Side-chain replacements in a nanobody against ribosomal protein bS20

The target was small ribosomal subunit protein bS20 from a Clostridiales bacterium.

Target sequence: MPNIVSAKKRVQVAKIKTLRNNMIRSSYKSAIRKFEEALLTKDLNLVETNFKNAISKIDKAKSKGVLKANTAARKKATLARKLNNNAK

Starting nanobody, numbered sequentially along the chain: QVQLQESGGGLVQPGGSLRLSCAASGFTLNTGAMRWYRQAPGEEREFVAFIFLEINITNYADSVKGRFTISRDNGKNTLYLQMNSLKPEDTAVYFCVAALSGGGESWGQGTQVTVSS

Predicted complex (target, then binder):
């Protein structure tokens, strides 16, 4: 099996990328949850901070190929609509 | 202690313009939310506009969209409401409102705007 070392290297790289992608998904999902929880408070400063962080994590997930551009844009639009409705 | 002082109100003819100012002290206009509300005699307070200061997101009540613009000057620690194409139904006391950390709000004393022929 002349490429056993190359095959093992590819499996290890794929495992690392899967773990990285799962962490990126967990990160933007957690940031969205924290923003939505902040919307239940009357602390608009916290709402702004958590909105900014959620947008940042969504953009990072897009940049890393975890989210497609259209999906990232829809997620950001949903957050913006919730922000605007909460501030009224 | 957070304090807000509105100014710039007055009497103006329909179609006219006014710029309201809200001078802030006790905090810096760099993060959080600021809002303008108005209240006509015998009516409840009505939302007019908001701004989220750090992310610079604004919105307006449908009744003022396209006519009013919220802005700020961080160097003067002052929030503005530019009111154009004023109508008699814009007659009200206008309040500047600051969101506080941990929840709650601080309100100014208000400035009277009267739009009349």
């Amino acid at each position: 099996m002349p490429n056993i070392v190359s095959a093992k290297k590819r499996v290890q790289v794929a495992k690392i990328k899967t773990l990285r992608n799962n962490m990126i998904r967990s990160s933007y999902k957690s940031a969205i949850r924290k923003f939505e929880e902040a919307l239940l408070t009357k602390d608009l400063n916290l709402v702004e901070t958590n909105f900014k962080n959620a947008i940042s994590k969504i953009d990072k997930a897009k940049s890393k190929g975890v989210l497609k551009a259209n999906t990232a844009a829809r997620k950001k639009a949903t957050l913006a609509r919730k922000l605007n409705n909460n501030a009224k | 202690q957070v304090q807000l002082q509105e100014s710039g109100g007055g009497l103006v003819q329909p179609g006219g313009s006014l710029r309201l100012s809200c001078a802030a002290s006790g905090f810096t206009l760099n993060t959080g939310a600021m809002r303008w509300y108005r209240q006509a005699p015998g009516e409840e307070r009505e939302f007019v506009a908001f701004i989220f200061l750090e992310i610079n997101i604004t919105n307006y009540a449908d009744s003022v969209k396209g006519r009013f613009t919220i802005s700020r000057d961080n160097g003067k620690n002052t929030l503005y409401l530019q009111m154009n194409s004023l109508k008699p139904e814009d007659t009200a006391v206008y309040f500047c409102v600051a969101a506080l950390s941990g929840g709650g709000e601080s309100w100014g004393q208000g400035t009277q705007v009267t739009v009349s022929s």

All structures and changes in binding were computed, not measured.

The first round changed the starting template's arginine 35 to leucine and serine 101 to glycine. Predicted affinity decreased sharply, and no reliable pose emerged. Framing the CDR1 and CDR3 sides of the contact, Arg35 had hydrogen-bonded to the backbone of target Ala87, and Ser101 to target Asn45. Neither new side chain could form such a bond.

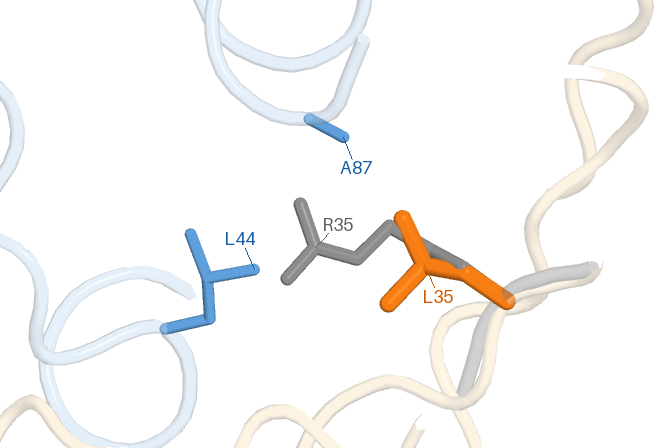
Arginine 35 to leucine on the template's pose near target Leu44 and Ala87, with the old side chain gray, the new orange and target residues blue. The close-ups each come from a single predicted structure, whose polar contacts are dashed; the text follows the consensus of the predictions, so the two can differ.

In CDR2, changing glutamate 54 and isoleucine 55 both to arginine made the modelled interface deteriorate severely, leaving the pose uncertain. Glu54 had formed a salt bridge with target Lys52, while Ile55 lay against target Glu48, Phe51 and Lys52. The arginines may have been repelled by that lysine.

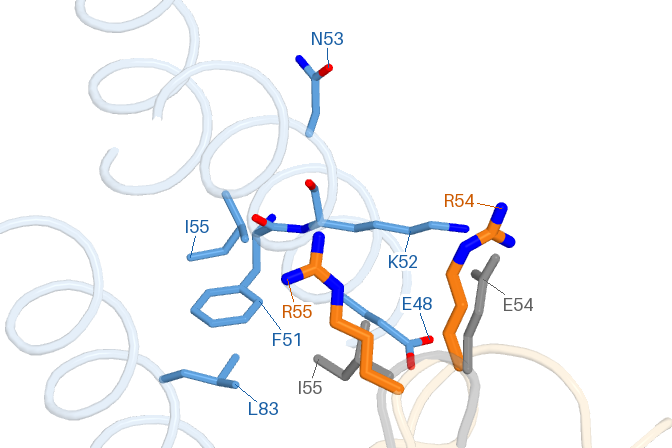
Arginines replacing Glu54 and Ile55, on the template's pose near target Glu48, Phe51 and Lys52.

With threonine 28 to serine and glutamate 54 to serine, predicted affinity decreased. Position 28 made no lasting contact in either form. Ser54 kept the backbone bond to target Glu48, but exchanged the salt bridge and packing with target Lys52 for a hydrogen bond, probably covering too little of the lysine.

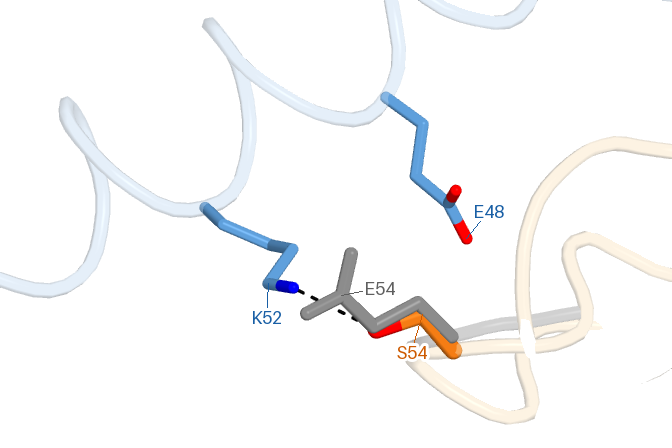
Glutamate 54 to serine beside target Glu48 and Lys52.

The next round combined phenylalanine 50 to tryptophan, glutamate 54 to proline, serine 101 to leucine and glycine 104 to tyrosine. The modelled interface deteriorated greatly, with no dependable pose. Tryptophan may have crowded the place Phe50 held against target Asn84, Ala87 and Lys88, and proline lacks the amide hydrogen a backbone would donate to target Glu48.

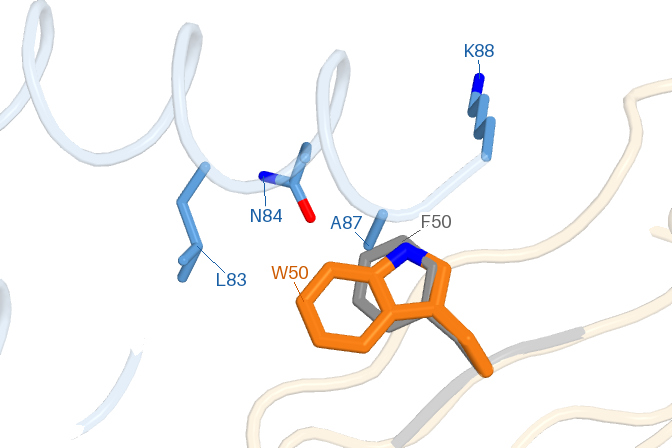
Phenylalanine 50 to tryptophan on the template's pose near target Asn84, Ala87 and Lys88.

Glycine 32 to alanine, in CDR1, and leucine 53 to isoleucine, in CDR2, brought a large decrease in predicted affinity and an unresolved pose. Both original residues had bonded to target Glu48 through their backbones. An added methyl or a branch near the main chain could have disturbed that geometry.

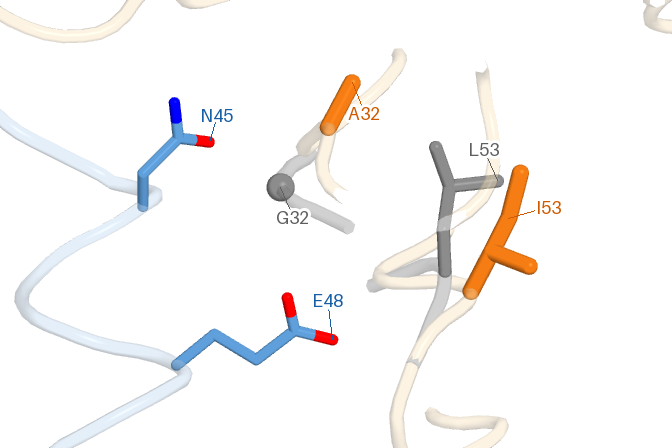
Glycine 32 to alanine and leucine 53 to isoleucine on the template's pose near target Asn45 and Glu48.

After isoleucine 55 to threonine and isoleucine 57 to arginine, the modelled interface deteriorated markedly and could not be placed with confidence. Both isoleucines had touched target Phe51, and Ile57 also target Leu83. This nonpolar patch presumably offered little to a hydroxyl or a charge.

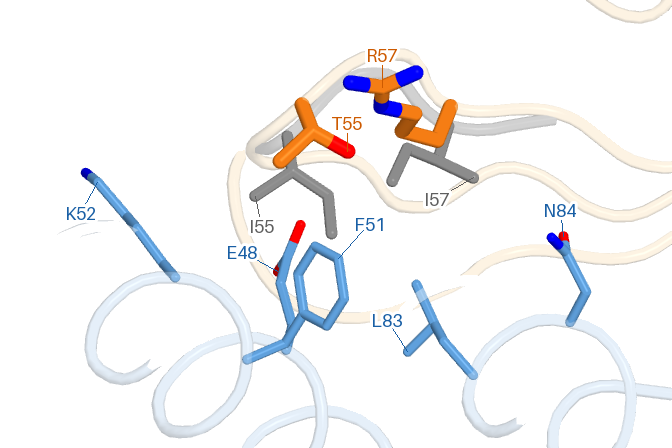
Isoleucine 55 to threonine and isoleucine 57 to arginine on the template's pose near target Phe51 and Leu83.

Arginine 35 to leucine, paired with isoleucine 55 to leucine, decreased predicted affinity steeply and gave no trustworthy pose. The first again removed the donor to target Ala87. The second preserved hydrophobicity but moved the branch point, perhaps fitting target Phe51 less well.

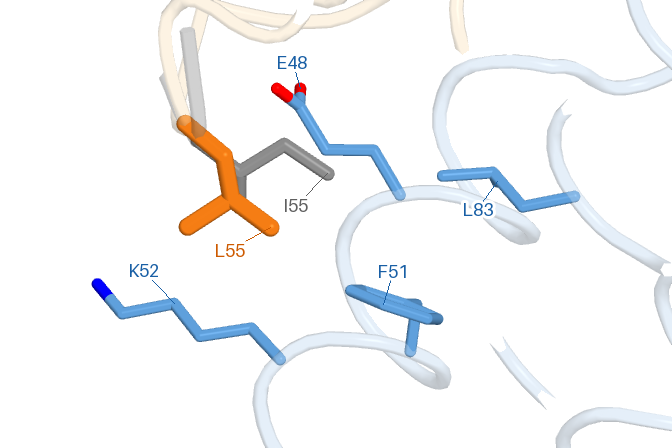
Isoleucine 55 to leucine on the template's pose near target Glu48, Phe51 and Lys52.

When isoleucine 57 was changed to phenylalanine and glycine 104 to alanine, the modelled interface deteriorated badly, with the pose in doubt. Gly104 had only grazed target Lys42. Ile57 had rested on target Phe51 and Leu83, where a rigid ring may have been hard to accommodate.

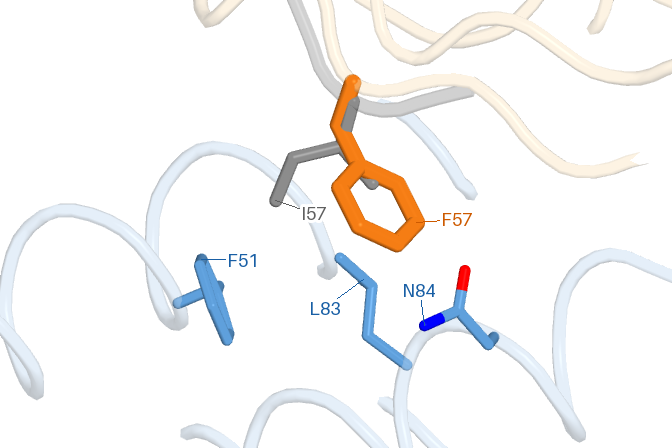
Isoleucine 57 to phenylalanine on the template's pose near target Phe51 and Leu83.

Glycine 32 to leucine with isoleucine 55 to leucine produced a large fall in predicted affinity and no credible pose. Both positions had made backbone bonds to target Glu48, and new bulk at either might have pushed the loops away from it.

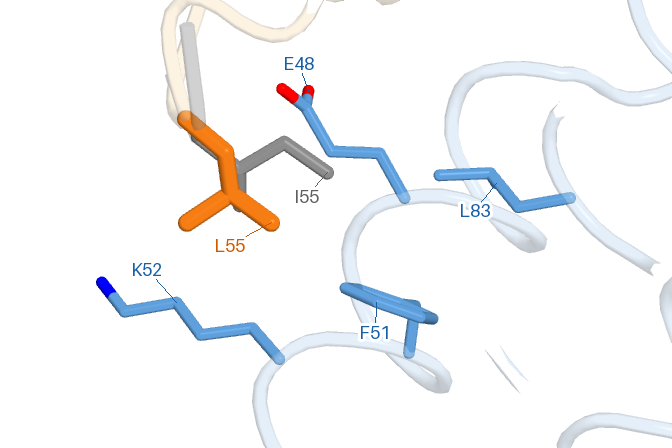
Isoleucine 55 to leucine on the template's pose beside target Glu48, Phe51 and Leu83.

Glutamate 54 to leucine and isoleucine 55 to valine increased predicted affinity, and this variant became the template. Leu54 gave up the salt bridge but packed against both target Lys52 and Glu48, removing a negative charge from beside the latter. That relief, with cover for the hydrocarbon stems of both residues, plausibly outweighed the lost ion pair. Val55, branched like isoleucine, retained its predecessor's contacts.

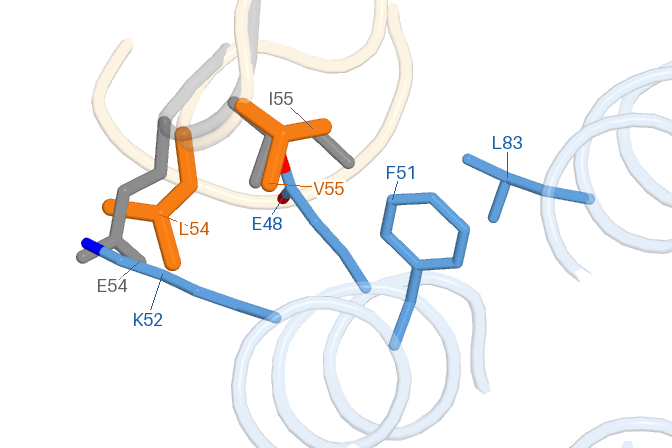
Glutamate 54 to leucine and isoleucine 55 to valine beside target Glu48, Phe51 and Lys52.

Threonine 31 to lysine, glycine 32 to serine, leucine 54 to tryptophan and glycine 104 to glutamate followed. The modelled interface deteriorated drastically, and no firm pose remained. Thr31 and Gly104 had been peripheral, but the Gly32 backbone had bonded to target Asn45 and Glu48, and Leu54 had covered target Glu48 and Lys52. Either site may have lacked room.

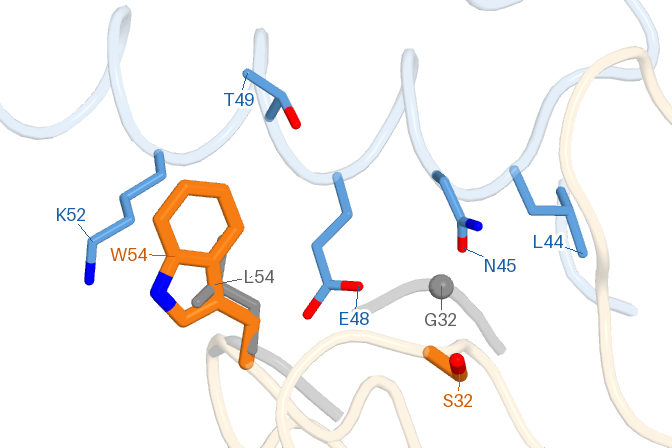
Leucine 54 to tryptophan and glycine 32 to serine near target Asn45, Glu48 and Lys52.

Isoleucine 57 to methionine came with three CDR3 replacements: alanine 99 to serine, leucine 100 to isoleucine and serine 101 to proline. The modelled interface improved, and all four entered the template. Flexible Met57 left target Phe51, kept target Leu83 and reached target Ala80 and Asn84, while binder Asn59 gained a hydrogen bond to that asparagine. Ser99 still touched target Leu44 and added a hydrogen bond to target Asn45, against which Pro101 now packed. Position 100 stayed marginal. No single replacement could be credited.

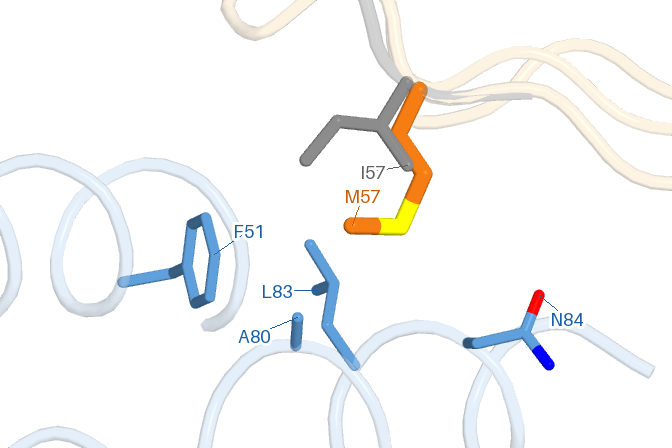
Isoleucine 57 to methionine among target Phe51, Ala80, Leu83 and Asn84.

Changing leucine 54 to arginine, serine 99 to glycine, proline 101 to serine and glycine 102 to tyrosine greatly decreased predicted affinity, leaving no convincing pose. A positive charge returned near target Lys52, and two side chains that had engaged target Asn45 were lost. Tyrosine may also have disturbed the Gly102 backbone bond to target Asp43.

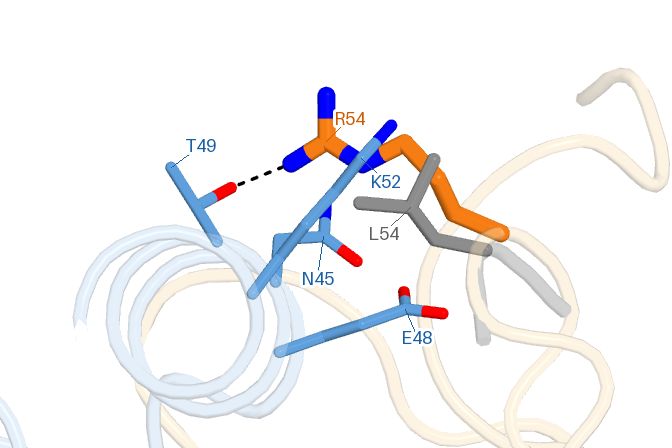
Leucine 54 to arginine near target Glu48 and Lys52.

Another round made glycine 32 to asparagine, phenylalanine 50 to glycine, leucine 53 to phenylalanine and glycine 103 to arginine. The modelled interface deteriorated severely, without a settled pose. Gly103 had contributed little, but the ring covering target Asn84, Ala87 and Lys88 was gone, and two backbone partners of target Glu48 had become bulkier.

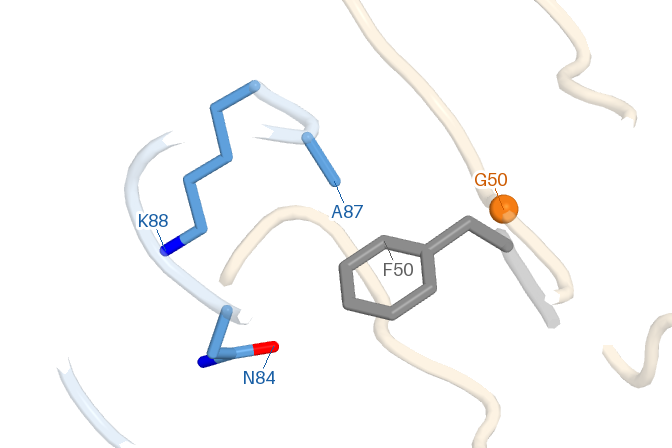
Phenylalanine 50 to glycine near target Asn84, Ala87 and Lys88.

For leucine 53 to phenylalanine with leucine 54 to arginine, predicted affinity decreased heavily and the pose was again unreliable. Both leucines had bonded to target Glu48 through the main chain. The ring may have distorted this turn, and repulsion from target Lys52 would fit every variant containing Arg54.

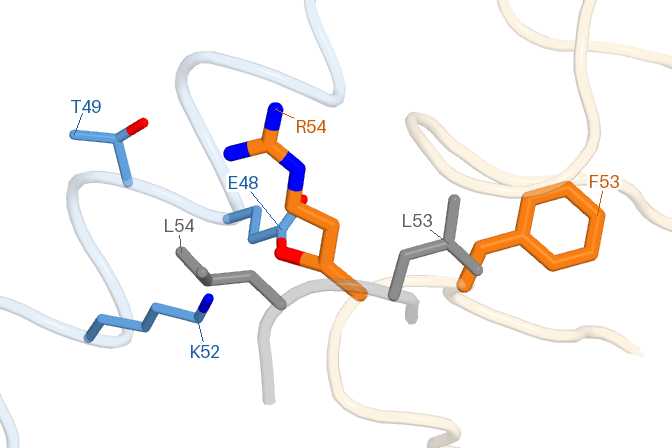
Leucine 53 to phenylalanine and leucine 54 to arginine near target Glu48 and Lys52.

Leucine 53 to arginine and leucine 54 to phenylalanine made the modelled interface deteriorate greatly. Arg53 gained a salt bridge to target Glu48 and hydrogen bonds to target Asn45 and Thr49, and binder Ala33 and Ser99 added backbone bonds to that asparagine. However, binder Gly32 lost its bond to target Glu48, positions 54 and 55 left target Lys52, and binder Phe50 left target Lys88. The new polar contacts apparently did not repay these losses.

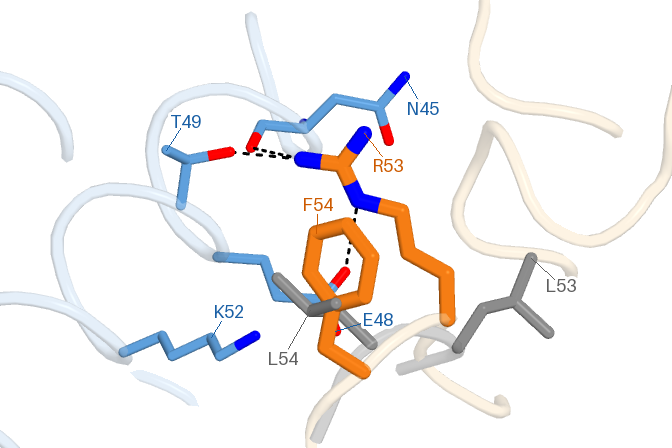
Leucine 53 to arginine and leucine 54 to phenylalanine near target Asn45, Glu48, Thr49 and Lys52.

With asparagine 56 and asparagine 59 both changed to glycine, predicted affinity increased, and the pair joined the template. Previously uninvolved, position 56 now brushed target Glu48, while position 59 lost its hydrogen bond and most of its contact with target Asn84. The contacts did not explain the gain, though glycine may have eased backbone strain in CDR2.

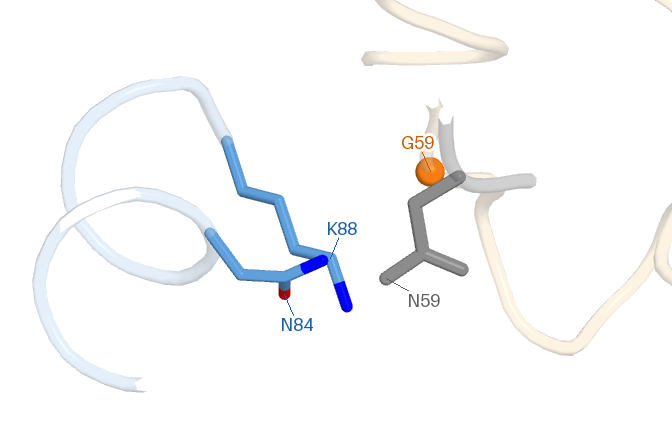
Asparagine 59 to glycine near target Asn84 and Lys88.

Glycine 32 to serine, arginine 35 to isoleucine, methionine 57 to valine and serine 99 to glycine sharply decreased predicted affinity, with no assured pose. Arg35 was by then only a glancing contact. Valine probably could not span target Ala80, Leu83 and Asn84, Gly99 had no hydroxyl for target Asn45, and Ser32 may have crowded target Glu48.

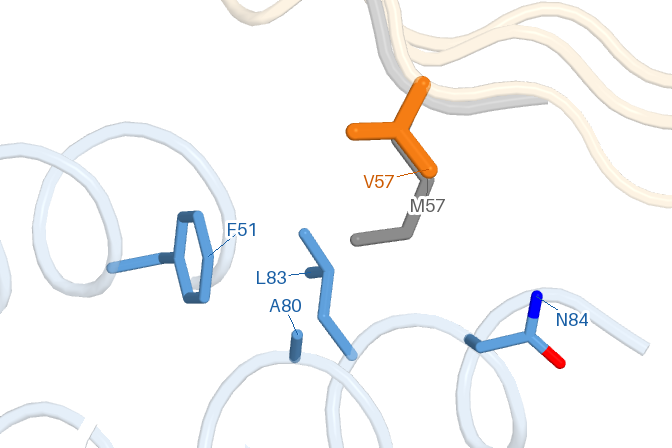
Methionine 57 to valine on the template's pose near target Ala80, Leu83 and Asn84.

The best design overall carried Leu54, Val55, Gly56, Met57, Gly59, Ser99, Ile100 and Pro101. Its interface was confidently modelled, and its predicted affinity was far above that of the start.

Final nanobody: QVQLQESGGGLVQPGGSLRLSCAASGFTLNTGAMRWYRQAPGEEREFVAFIFLLVGMTGYADSVKGRFTISRDNGKNTLYLQMNSLKPEDTAVYFCVASIPGGGESWGQGTQVTVSS

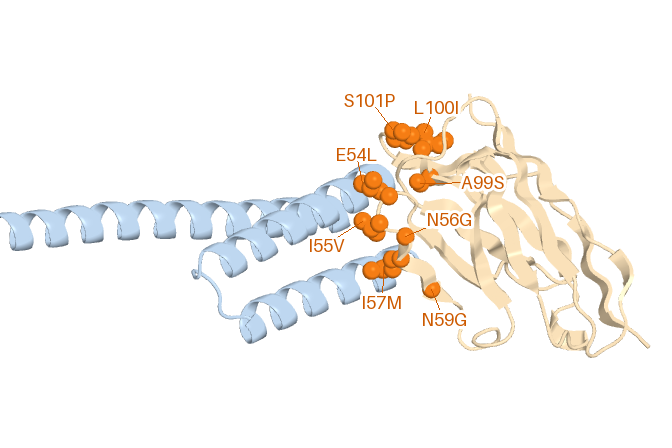
The final complex, with the target pale blue, the binder pale orange and side chains differing from the start as orange spheres.

The predictions favored a binder that surrounded target Glu48 with backbone hydrogen bonds from Gly32 and positions 53 to 55, with leucine at 53 and 54 and a small, branched, nonpolar residue at 55. Around that center, Phe47, Phe50, Phe52 and flexible Met57 covered the target surface from Ala80 to Lys88. On the other side, small residues at 33 and 99 met target Leu44, while Thr31, Ser99 and Pro101 engaged target Asn45 and Gly102 bonded to target Asp43. Glycines at 56 and 59 were favored as a pair.

The predictions disfavored variants with any side chain at 32, replacements of Arg35, Phe50 or Leu53, arginine at 54, 55 or 57, or rings at 54 or 57. Since every replacement was tested alongside others, these preferences remained inferences. Overall, close nonpolar packing around intact backbone bonds was favored over additional salt bridges.